Supplementary Note: Sequential side-chain swaps in a helical minibinder against a lipocalin-like domain from Pedobacter

The target was a lipocalin-like domain-containing protein from Pedobacter, and the sequence used here may be one domain of it. Lipocalin-like proteins are typically built around a beta-barrel.

Target sequence: MAFVALLFIACNGISQNNITGTYVNHASSEFSVADDTLIVEHDKDHNYLIHRTTKFQVIDEAGKKGRPQHETEEWKAVFDEGSQSMTENRKGRIISFDLTKGILTLENSTYQRIN

The site lay on one face of the strands and on nearby loops. Its strand residues were S32, A34, D36, R52, T54, F56, V58, Q69, E71, E73 and R93, and its loop residues were S29, E30, F31, I59, D60, E61, R90, K91 and E107. The surface was therefore mixed, with nonpolar F31, F56 and V58 set among acidic and basic side chains.

The binder was a 94-residue helical minibinder.

Starting binder sequence: SLLAELFRALQAMSPEARRRFKRAAREFLREIEELDADREATRRKAREAGREVRRELGEEAARVWRVIEQIFEKAGSEHDVKAAHEGIQQILER

Co-folded model of the target and the binder:
């Protein structure tokens, strides 16, 4: 009994941590070239911490890249296993996970898990 | 690019119309700072400002303002909104 129960707890714990990791996106538009990184960490229960680092260059009207810029954000989010998504606490943005593909989706952008 | 269109349109305006347009645009840029790069809120504010520009500065200014509206319609992410903001600001400083 206890051995089987411990195995179920361990499997469930591993399942809850499957979304943790580092997710990256590289994107360009007529306005910018950006590398965006989301580090998803488990806090406790269904609560997660998300560390966002964006490195980008603005593209001016002549098509010239500006100076490299760097921004960071910190979010808290509650994960819903049923929808495989979380809502972050700053703006209510929805972060969706596809664990089989190792991707995260935020605001129509796809981030690839690298670890 | 839409930023290039904005620059060219500004250069085609008379000096007085351009100065008035730039003042309105700088005020708009200050106002959207509080929106924290929210795409939908920024687009709405740009349309509101465009209606004010038409009323106060006329149709020529409103046509140029349409380019600003298009810029924020095309900005696909929050960092695009931030980059577009900075790009417009740089144009206004020229």
């Amino acid at each position: 009994m206890a051995f089987v129960a411990l195995l179920f707890i361990a499997c469930n714990g591993i399942s809850q941590n499957n979304i943790t990791g580092t997710y990256v996106n590289h994107a360009s538009s007529e306005f910018s070239v950006a590398d965006d990184t989301l580090i998803v960490e488990h806090d406790k229960d269904h609560n997660y911490l998300i560390h966002r680092t964006t490195k980008f260059q603005v593209i001016d009207e002549a098509g010239k890249k500006g100076r490299p810029q760097h921004e960071t954000e910190e979010w808290k989010a509650v994960f819903d296993e049923g929808s495989q998504s979380m809502t972050e606490n700053r703006k209510g943005r929805i972060i969706s996970f596809d664990l089989t593909k190792g991707i995260l989706t935020l605001e129509n952008s796809t981030y690839q898990r690298i670890n | 690019s839409l930023l290039a269109e904005l620059f060219r349109a500004l250069q085609a305006m008379s000096p007085e119309a351009r100065r008035r347009f730039k003042r309105a645009a700088r005020e708009f840029l200050r106002e959207i700072e509080e929106l924290d790069a929210d795409r939908e809120a920024t687009r709405r504010k740009a349309r509101e400002a465009g209606r004010e520009v038409r009323r106060e500065l006329g149709e020529e200014a409103a046509r140029v303002w349409r380019v600003i509206e298009q810029i924020f319609e095309k900005a696909g992410s929050e960092h695009d909104v931030k980059a577009a903001h900075e790009g417009i600001q740089q144009i206004l400083e020229r």

In the starting model, helix 5 of the binder supplied most of the interface. Binder E78 paired with target K91 and R93, binder D80 hydrogen-bonded to target S29 and S32, binder K82 paired with target E71, and binder A83 lay against target F31 and V58. Helix 1 added L2, L3 and F7 near target E30, F31 and E61, while loop residue D36 paired with target R90 and K91.

Every effect reported here rests on an interface score from a structure prediction model; the structures too were computed, and nothing was measured. Each mutant was compared with the running best, which changed only when a mutant was predicted to improve on it.

1. With E78R applied, binding to the target was predicted to be greatly reduced, and the starting design remained the running best. Binder E78, on helix 5, had formed salt bridges with target K91 and R93, although target E73 and E107 were like charges close by. R78 paired with target E73 instead, but now sat near target R52 and R93. Binder D36 also lost its salt bridge and backbone hydrogen bond to target K91. The likely reason was charge: a basic side chain had replaced an acidic one beside basic target residues.

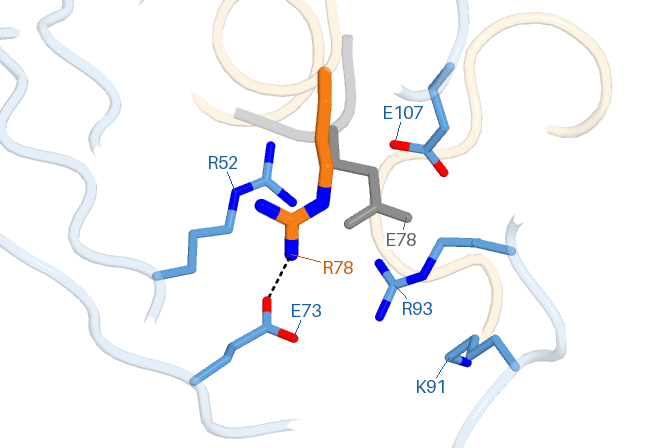
Close-up of E78R, with the old binder side chain in gray, the new one in orange and target residues R52, E73, K91, R93 and E107 in blue. Dashes in these pictures mark polar contacts in a single prediction; the text counts only contacts that most of the models share.

2. G87H was predicted to weaken binding to the target by a large margin, so it was not carried forward. Binder G87, on helix 5, had made only slight contact with target V58. The H87 side chain hydrogen-bonded to the backbone of target I59 and lay against target D60. Elsewhere, binder L2 and K74 lost their packing against target E30, and binder E86 lost its hydrogen bond to target Q69. The new side chain may have been too bulky to fit without disturbing these neighbors.

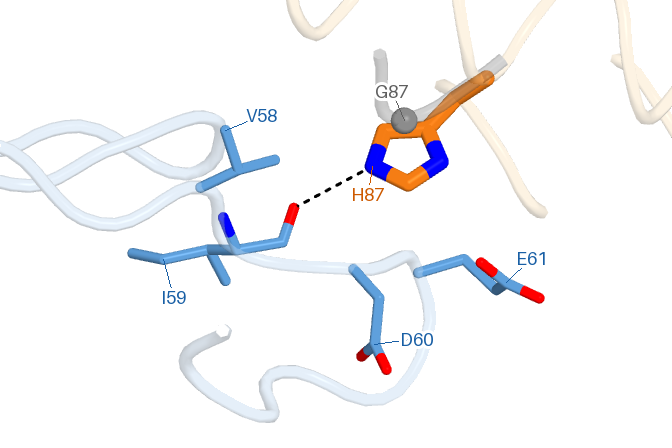
Close-up of G87H with target residues V58, I59, D60 and E61.

3. Curator note: with L2K in place, the binder was predicted to bind the target about the same, and the running best stood. Binder L2, near the start of helix 1, had made a backbone hydrogen bond to target E30 and packed against it. K2 kept only a marginal contact there, and binder K74 also lost its packing on target E30. The model gave no salt bridge between K2 and target E30, despite their opposite charges. The original contacts at this position apparently contributed little.

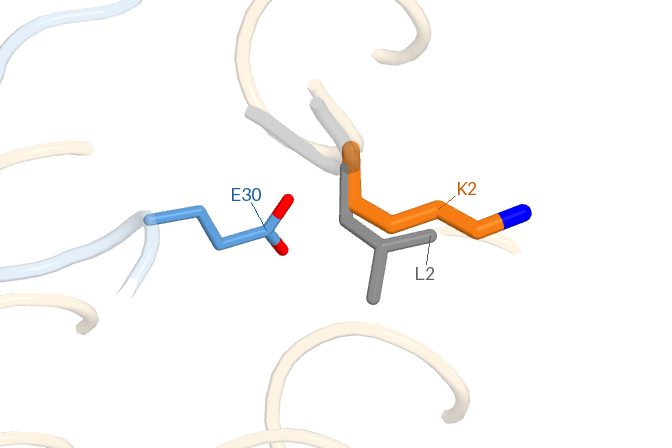
Close-up of L2K with target residue E30.

4. Should the binder carry G76Y, its affinity for the target was expected to hold steady, and the swap was not kept. Binder G76 sat in a loop without a lasting target contact. The Y76 side chain hydrogen-bonded to the backbone of target N108 and packed against that residue. Binder H79 gained contact with target D36, while binder K74 lost its packing on target E30. The gains and the loss may have roughly offset one another.

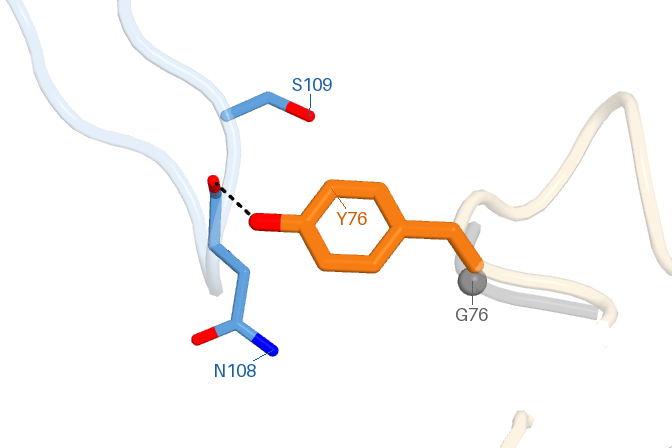
Close-up of G76Y with target residues N108 and S109.

5. For binding to the target, L3D was predicted to be severely harmful, and the running best was unchanged. Binder L3, on helix 1, had packed against target F31 and E61. D3 still touched target E61 but no longer reached target F31. Binder L2, K74 and I91 also lost packing contacts with the target's acidic residues E30 and E61. An acidic side chain was probably a poor match for a spot shared by a nonpolar phenylalanine and a glutamate of like charge.

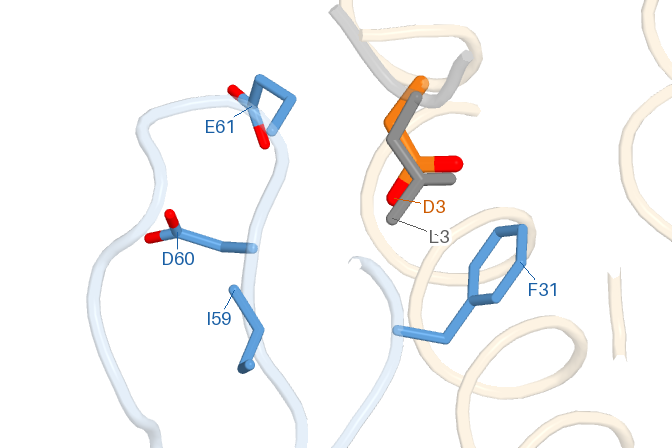
Close-up of L3D with target residues F31, I59, D60 and E61.

6. Applied to the running best, L3F was predicted to be binding-neutral and was left out. This mutant put a larger nonpolar side chain at the same helix 1 position. F3 kept the contacts with target F31 and E61 and added target I59 and D60, while binder A84 lost its contact with target F31. Retaining nonpolar character probably preserved the fit, but the extra reach brought no predicted gain.

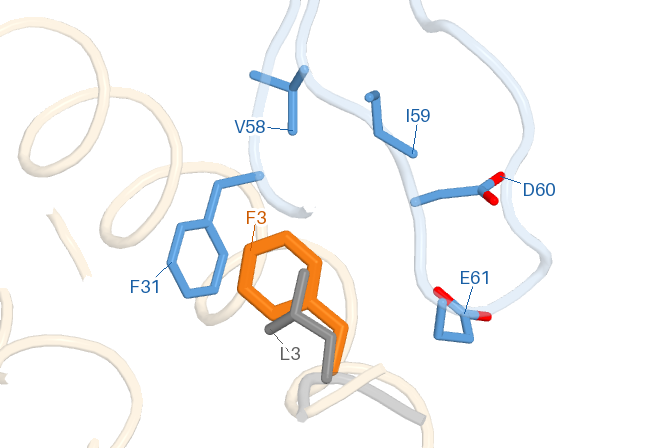
Close-up of L3F with target residues F31, V58, I59, D60 and E61.

7. With E78R + D80T applied, binding to the target was predicted to be reduced, and neither swap was carried forward. R78 paired with target E71 and packed against target E73, in place of the old salt bridges to target K91 and R93. T80 made only weak contact where binder D80 had hydrogen-bonded to target S29 and S32 and packed on target F31. Binder D36 lost its salt bridge with target K91. E78R had been harmful alone, which fits its reversed charge, but this pair does not isolate the effect of D80T.

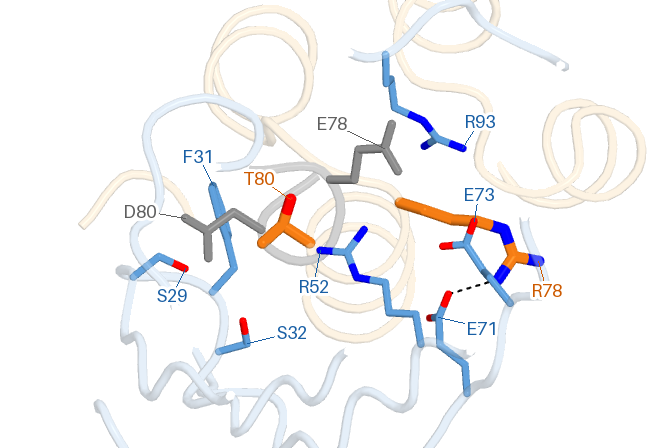
Close-up of E78R + D80T with target residues S29, F31, S32, R52, E71, E73 and R93.

8. E86Y was predicted to leave binding to the target essentially unchanged, so the running best stayed as it was. Binder E86, on helix 5, had packed against target V58 and hydrogen-bonded to target Q69. Y86 kept the contact with target V58 but not the hydrogen bond. The aromatic ring may have compensated for that loss through its nonpolar surface.

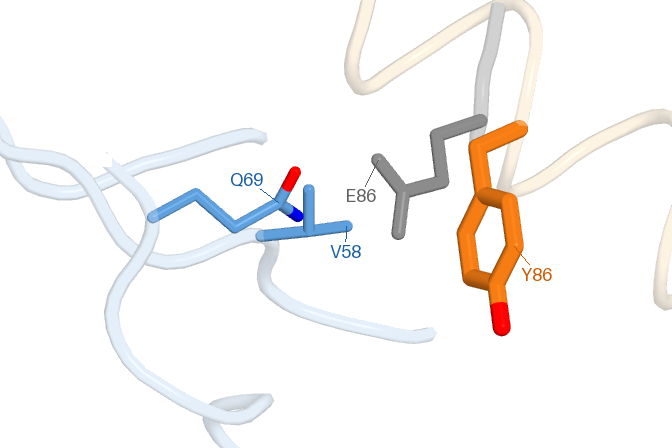
Close-up of E86Y with target residues V58 and Q69.

9. Curator note: with R94M in place, the binder was predicted to bind the target about equally well, and the swap was not retained. Binder R94, at the C-terminal end, had formed a salt bridge with target E61. Uncharged M94 could not replace it and made only slight contact with the same residue. This salt bridge, at the very end of the chain, seemingly carried little weight.

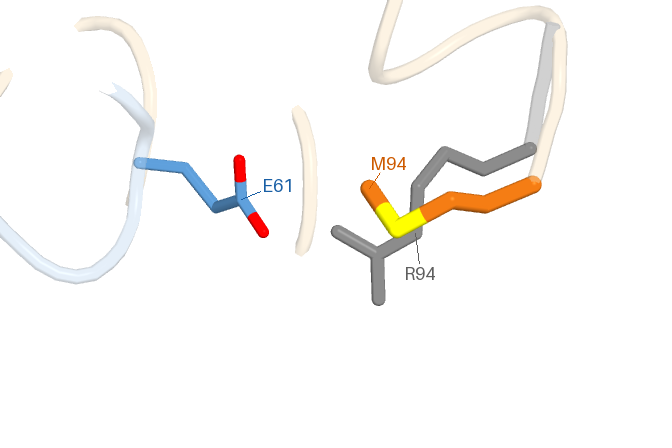
Close-up of R94M with target residue E61.

10. Should the binder carry E78N, its affinity for the target was predicted to fall, and the running best was kept. N78 was polar but uncharged. The salt bridges from binder E78 to target K91 and R93 disappeared, leaving a marginal contact with target E107. Removing the nearby like charges of target E73 and E107 from the balance did not make up for this. The result suggests that a negative charge was useful here.

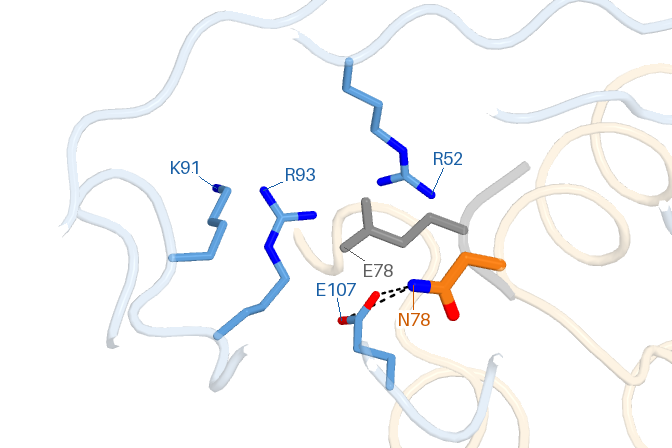
Close-up of E78N with target residues R52, K91, R93 and E107.

11. For binding to the target, A37G was predicted to be inconsequential, and it was not adopted. Binder A37 was a loop residue with only a faint contact to target K91, and G37 had none. Binder L2 also lost its packing on target E30. With so little side chain involved before or after, a small effect was unsurprising.

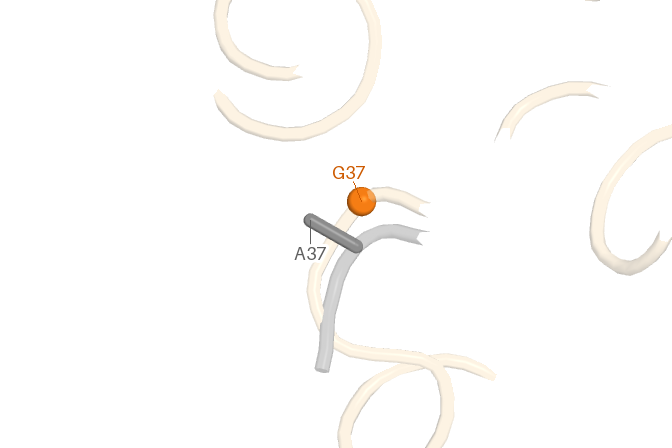
Close-up of A37G, where no target residue is close enough to be drawn.

12. Applied to the running best, A83D was predicted to disfavor binding strongly, and it was rejected. Binder A83, on helix 5, had packed against target F31 and V58. The model did not place the mutant complex with confidence, so contacts for D83 could not be read. A charged side chain facing two nonpolar target residues is a plausible cause.

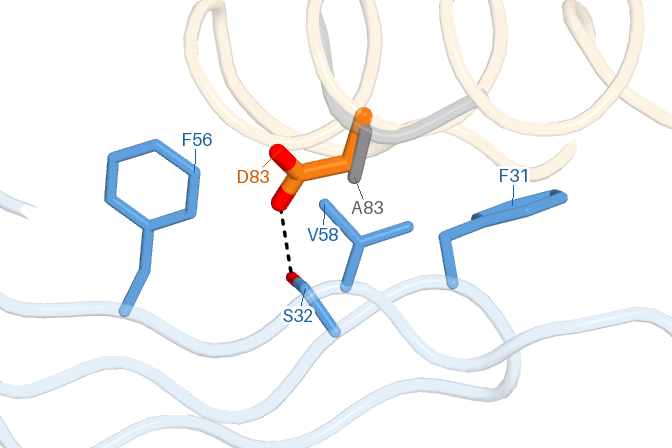
Close-up of A83D with target residues F31, S32, F56 and V58.

13. With F7A applied, binding to the target was predicted to be maintained, but the swap was not carried forward. Binder F7, on helix 1, had packed against target E61. A7 was too short to keep a steady contact, and binder I91 lost its own packing on target E61. The aromatic ring had faced a charged residue, which may be why its removal cost little.

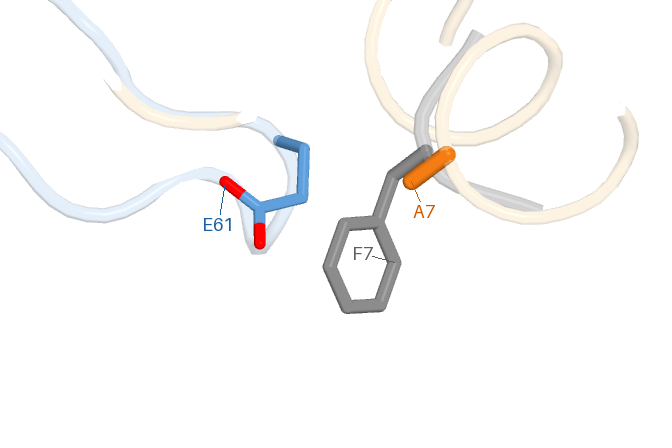
Close-up of F7A with target residue E61.

14. L3R was predicted to weaken binding to the target, and the running best remained in place. R3 formed a salt bridge with target E30, and its side chain hydrogen-bonded to the backbone of target E30, I59 and D60. It also kept contact with target F31 and E61. Against these gains, binder K74 lost packing on target E30 and F31, and binder E86 lost its contact with target V58. The contacts alone do not settle why the balance was unfavorable.

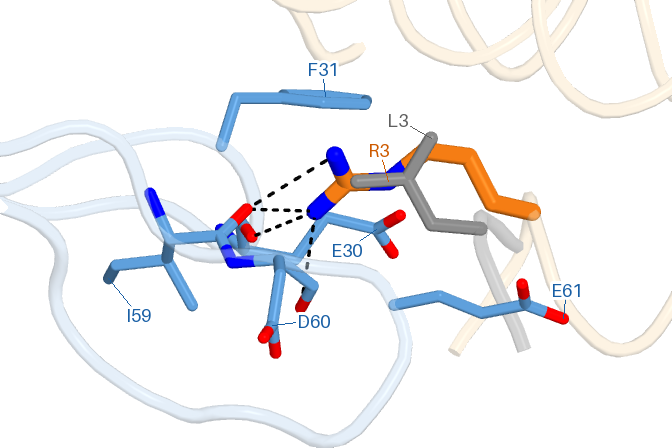
Close-up of L3R with target residues E30, F31, I59, D60 and E61.

15. Curator note: with F7Y in place, the binder was predicted to bind the target about the same, and binder F7 was retained. Y7 kept the aromatic ring and added a hydroxyl, yet its contact with target E61 became marginal. As with F7A, losing most of this contact made little predicted difference.

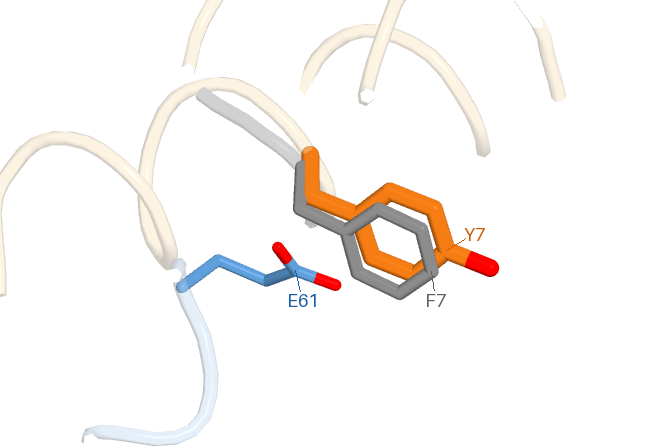
Close-up of F7Y with target residue E61.

16. Should the binder carry E86Q, its affinity for the target was predicted to rise, and this mutant became the running best. Q86 kept both the packing on target V58 and the hydrogen bond to target Q69. The contacts therefore do not explain the gain. The swap did remove a negative charge while keeping a polar side chain of similar size, which may have suited the site better.

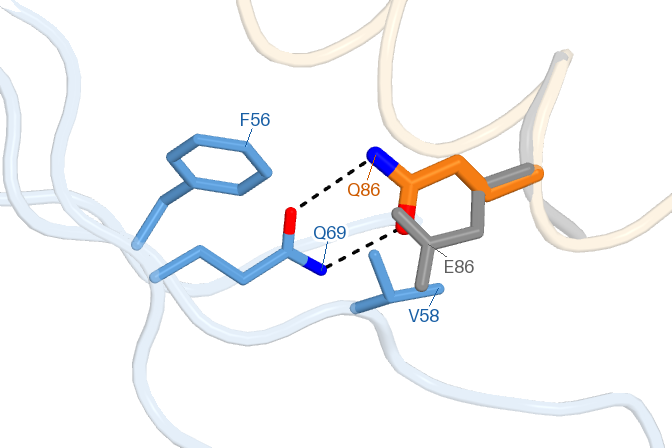
Close-up of E86Q with target residues F56, V58 and Q69.

17. For binding to the target, H79W + R94Q was predicted to be beneficial, and both swaps joined E86Q in the running best. Binder H79, on helix 5, had touched only target A34. W79 spread over target A34, R52, T54, F56 and E71. Q94 replaced the salt bridge to target E61 with a hydrogen bond. Binder E78 lost its salt bridge with target K91, and binder A84 its contact with target F31. The broad aromatic surface of W79 probably helped, but the two swaps were not tested separately.

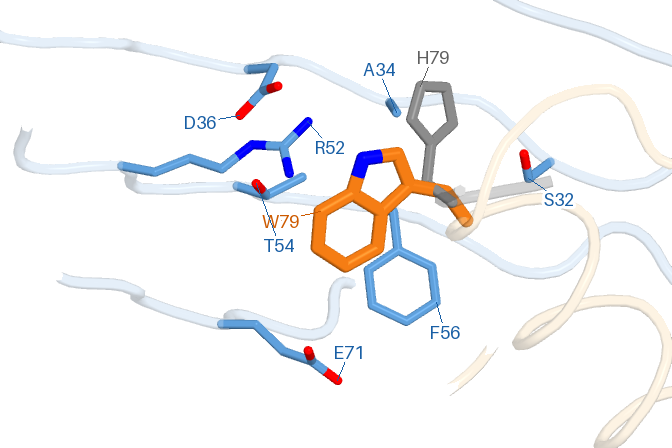
Close-up of H79W with target residues S32, A34, D36, R52, T54, F56 and E71.

18. Applied to the running best, L3I + D80M was predicted to disfavor binding strongly, and neither swap was kept. I3 packed against target F31, D60 and E61. M80 touched target S29 and F31 but lost the hydrogen bonds that binder D80 had made to target S29 and S32. Binder A83 also lost its packing on target F31 and V58. Loss of the polar contacts at position 80 may have contributed, though the pair leaves the blame undivided.

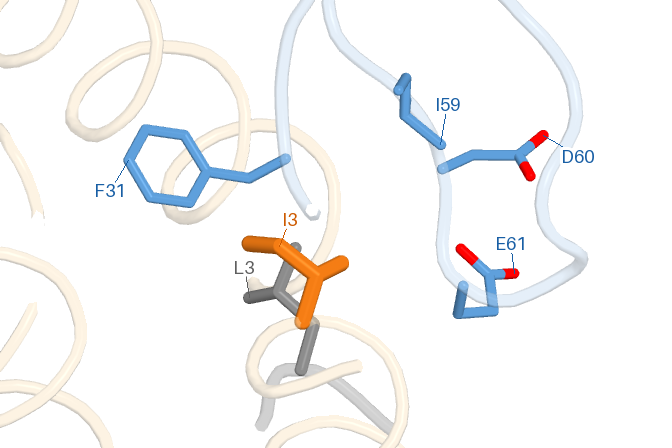
Close-up of L3I with target residues F31, I59, D60 and E61.

19. With G87V applied, binding to the target was predicted to be enhanced, and the swap was carried forward. V87 packed against target D60, where binder G87 had offered almost nothing. In exchange, binder L3 lost its contact with target D60, Q86 its packing on target V58, and Q94 its hydrogen bond to target E61. A compact nonpolar side chain may have filled the space with less disruption than the larger H87, although that mutant was tried on an earlier background.

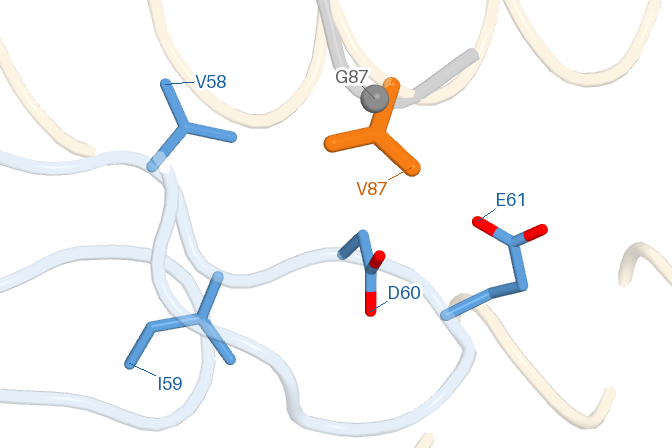
Close-up of G87V with target residues V58, I59, D60 and E61.

The last mutant was the overall best, carrying H79W, E86Q, G87V and R94Q, and its predicted binding was far better than that of the starting design.

Final binder sequence: SLLAELFRALQAMSPEARRRFKRAAREFLREIEELDADREATRRKAREAGREVRRELGEEAARVWRVIEQIFEKAGSEWDVKAAHQVIQQILEQ

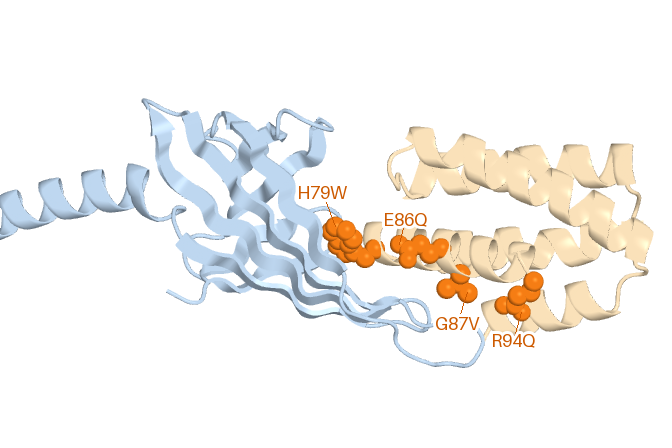
The whole final complex, with the target in pale blue, the binder in pale orange and the side chains that differ from the start as orange spheres.

What this target wants from a binder, so far as the predictions show, is a helix that matches its mixture of nonpolar and charged patches. Helix 5 carried most of the final interface. At position 78 the predictions favored an acidic side chain near target R52 and R93: neutral N78 was worse, and R78 was worse both alone and in a pair. At position 79 a broad aromatic side chain appeared to suit the strand surface around target A34, T54 and F56, though its gain came together with R94Q. At position 83 a small nonpolar residue fitted against target F31 and V58, and an acid there should be avoided.

Position 86 favored neutral, polar Q, while Y was tolerated in place of the original E. Position 87 favored compact V, and H was strongly disfavored. D80 is best kept for its hydrogen bonds to target S29 and S32, but with some doubt, since both swaps there were tested only in pairs. D36 and K82 offered charges that complement target R90 and K91, and target E71, respectively, but neither was itself varied.

On helix 1, position 3 favored a nonpolar side chain beside target F31. L and F were predicted to be equivalent, D and R were worse, and I was tested only alongside D80M. Positions 2, 7, 37 and 76 tolerated the swaps tried, as did 94 with M, so they offer room for change but little evident gain. The broader lesson is that new contacts alone did not guarantee a better prediction: H87 and R3 both gained hydrogen bonds, yet both mutants were predicted to bind worse.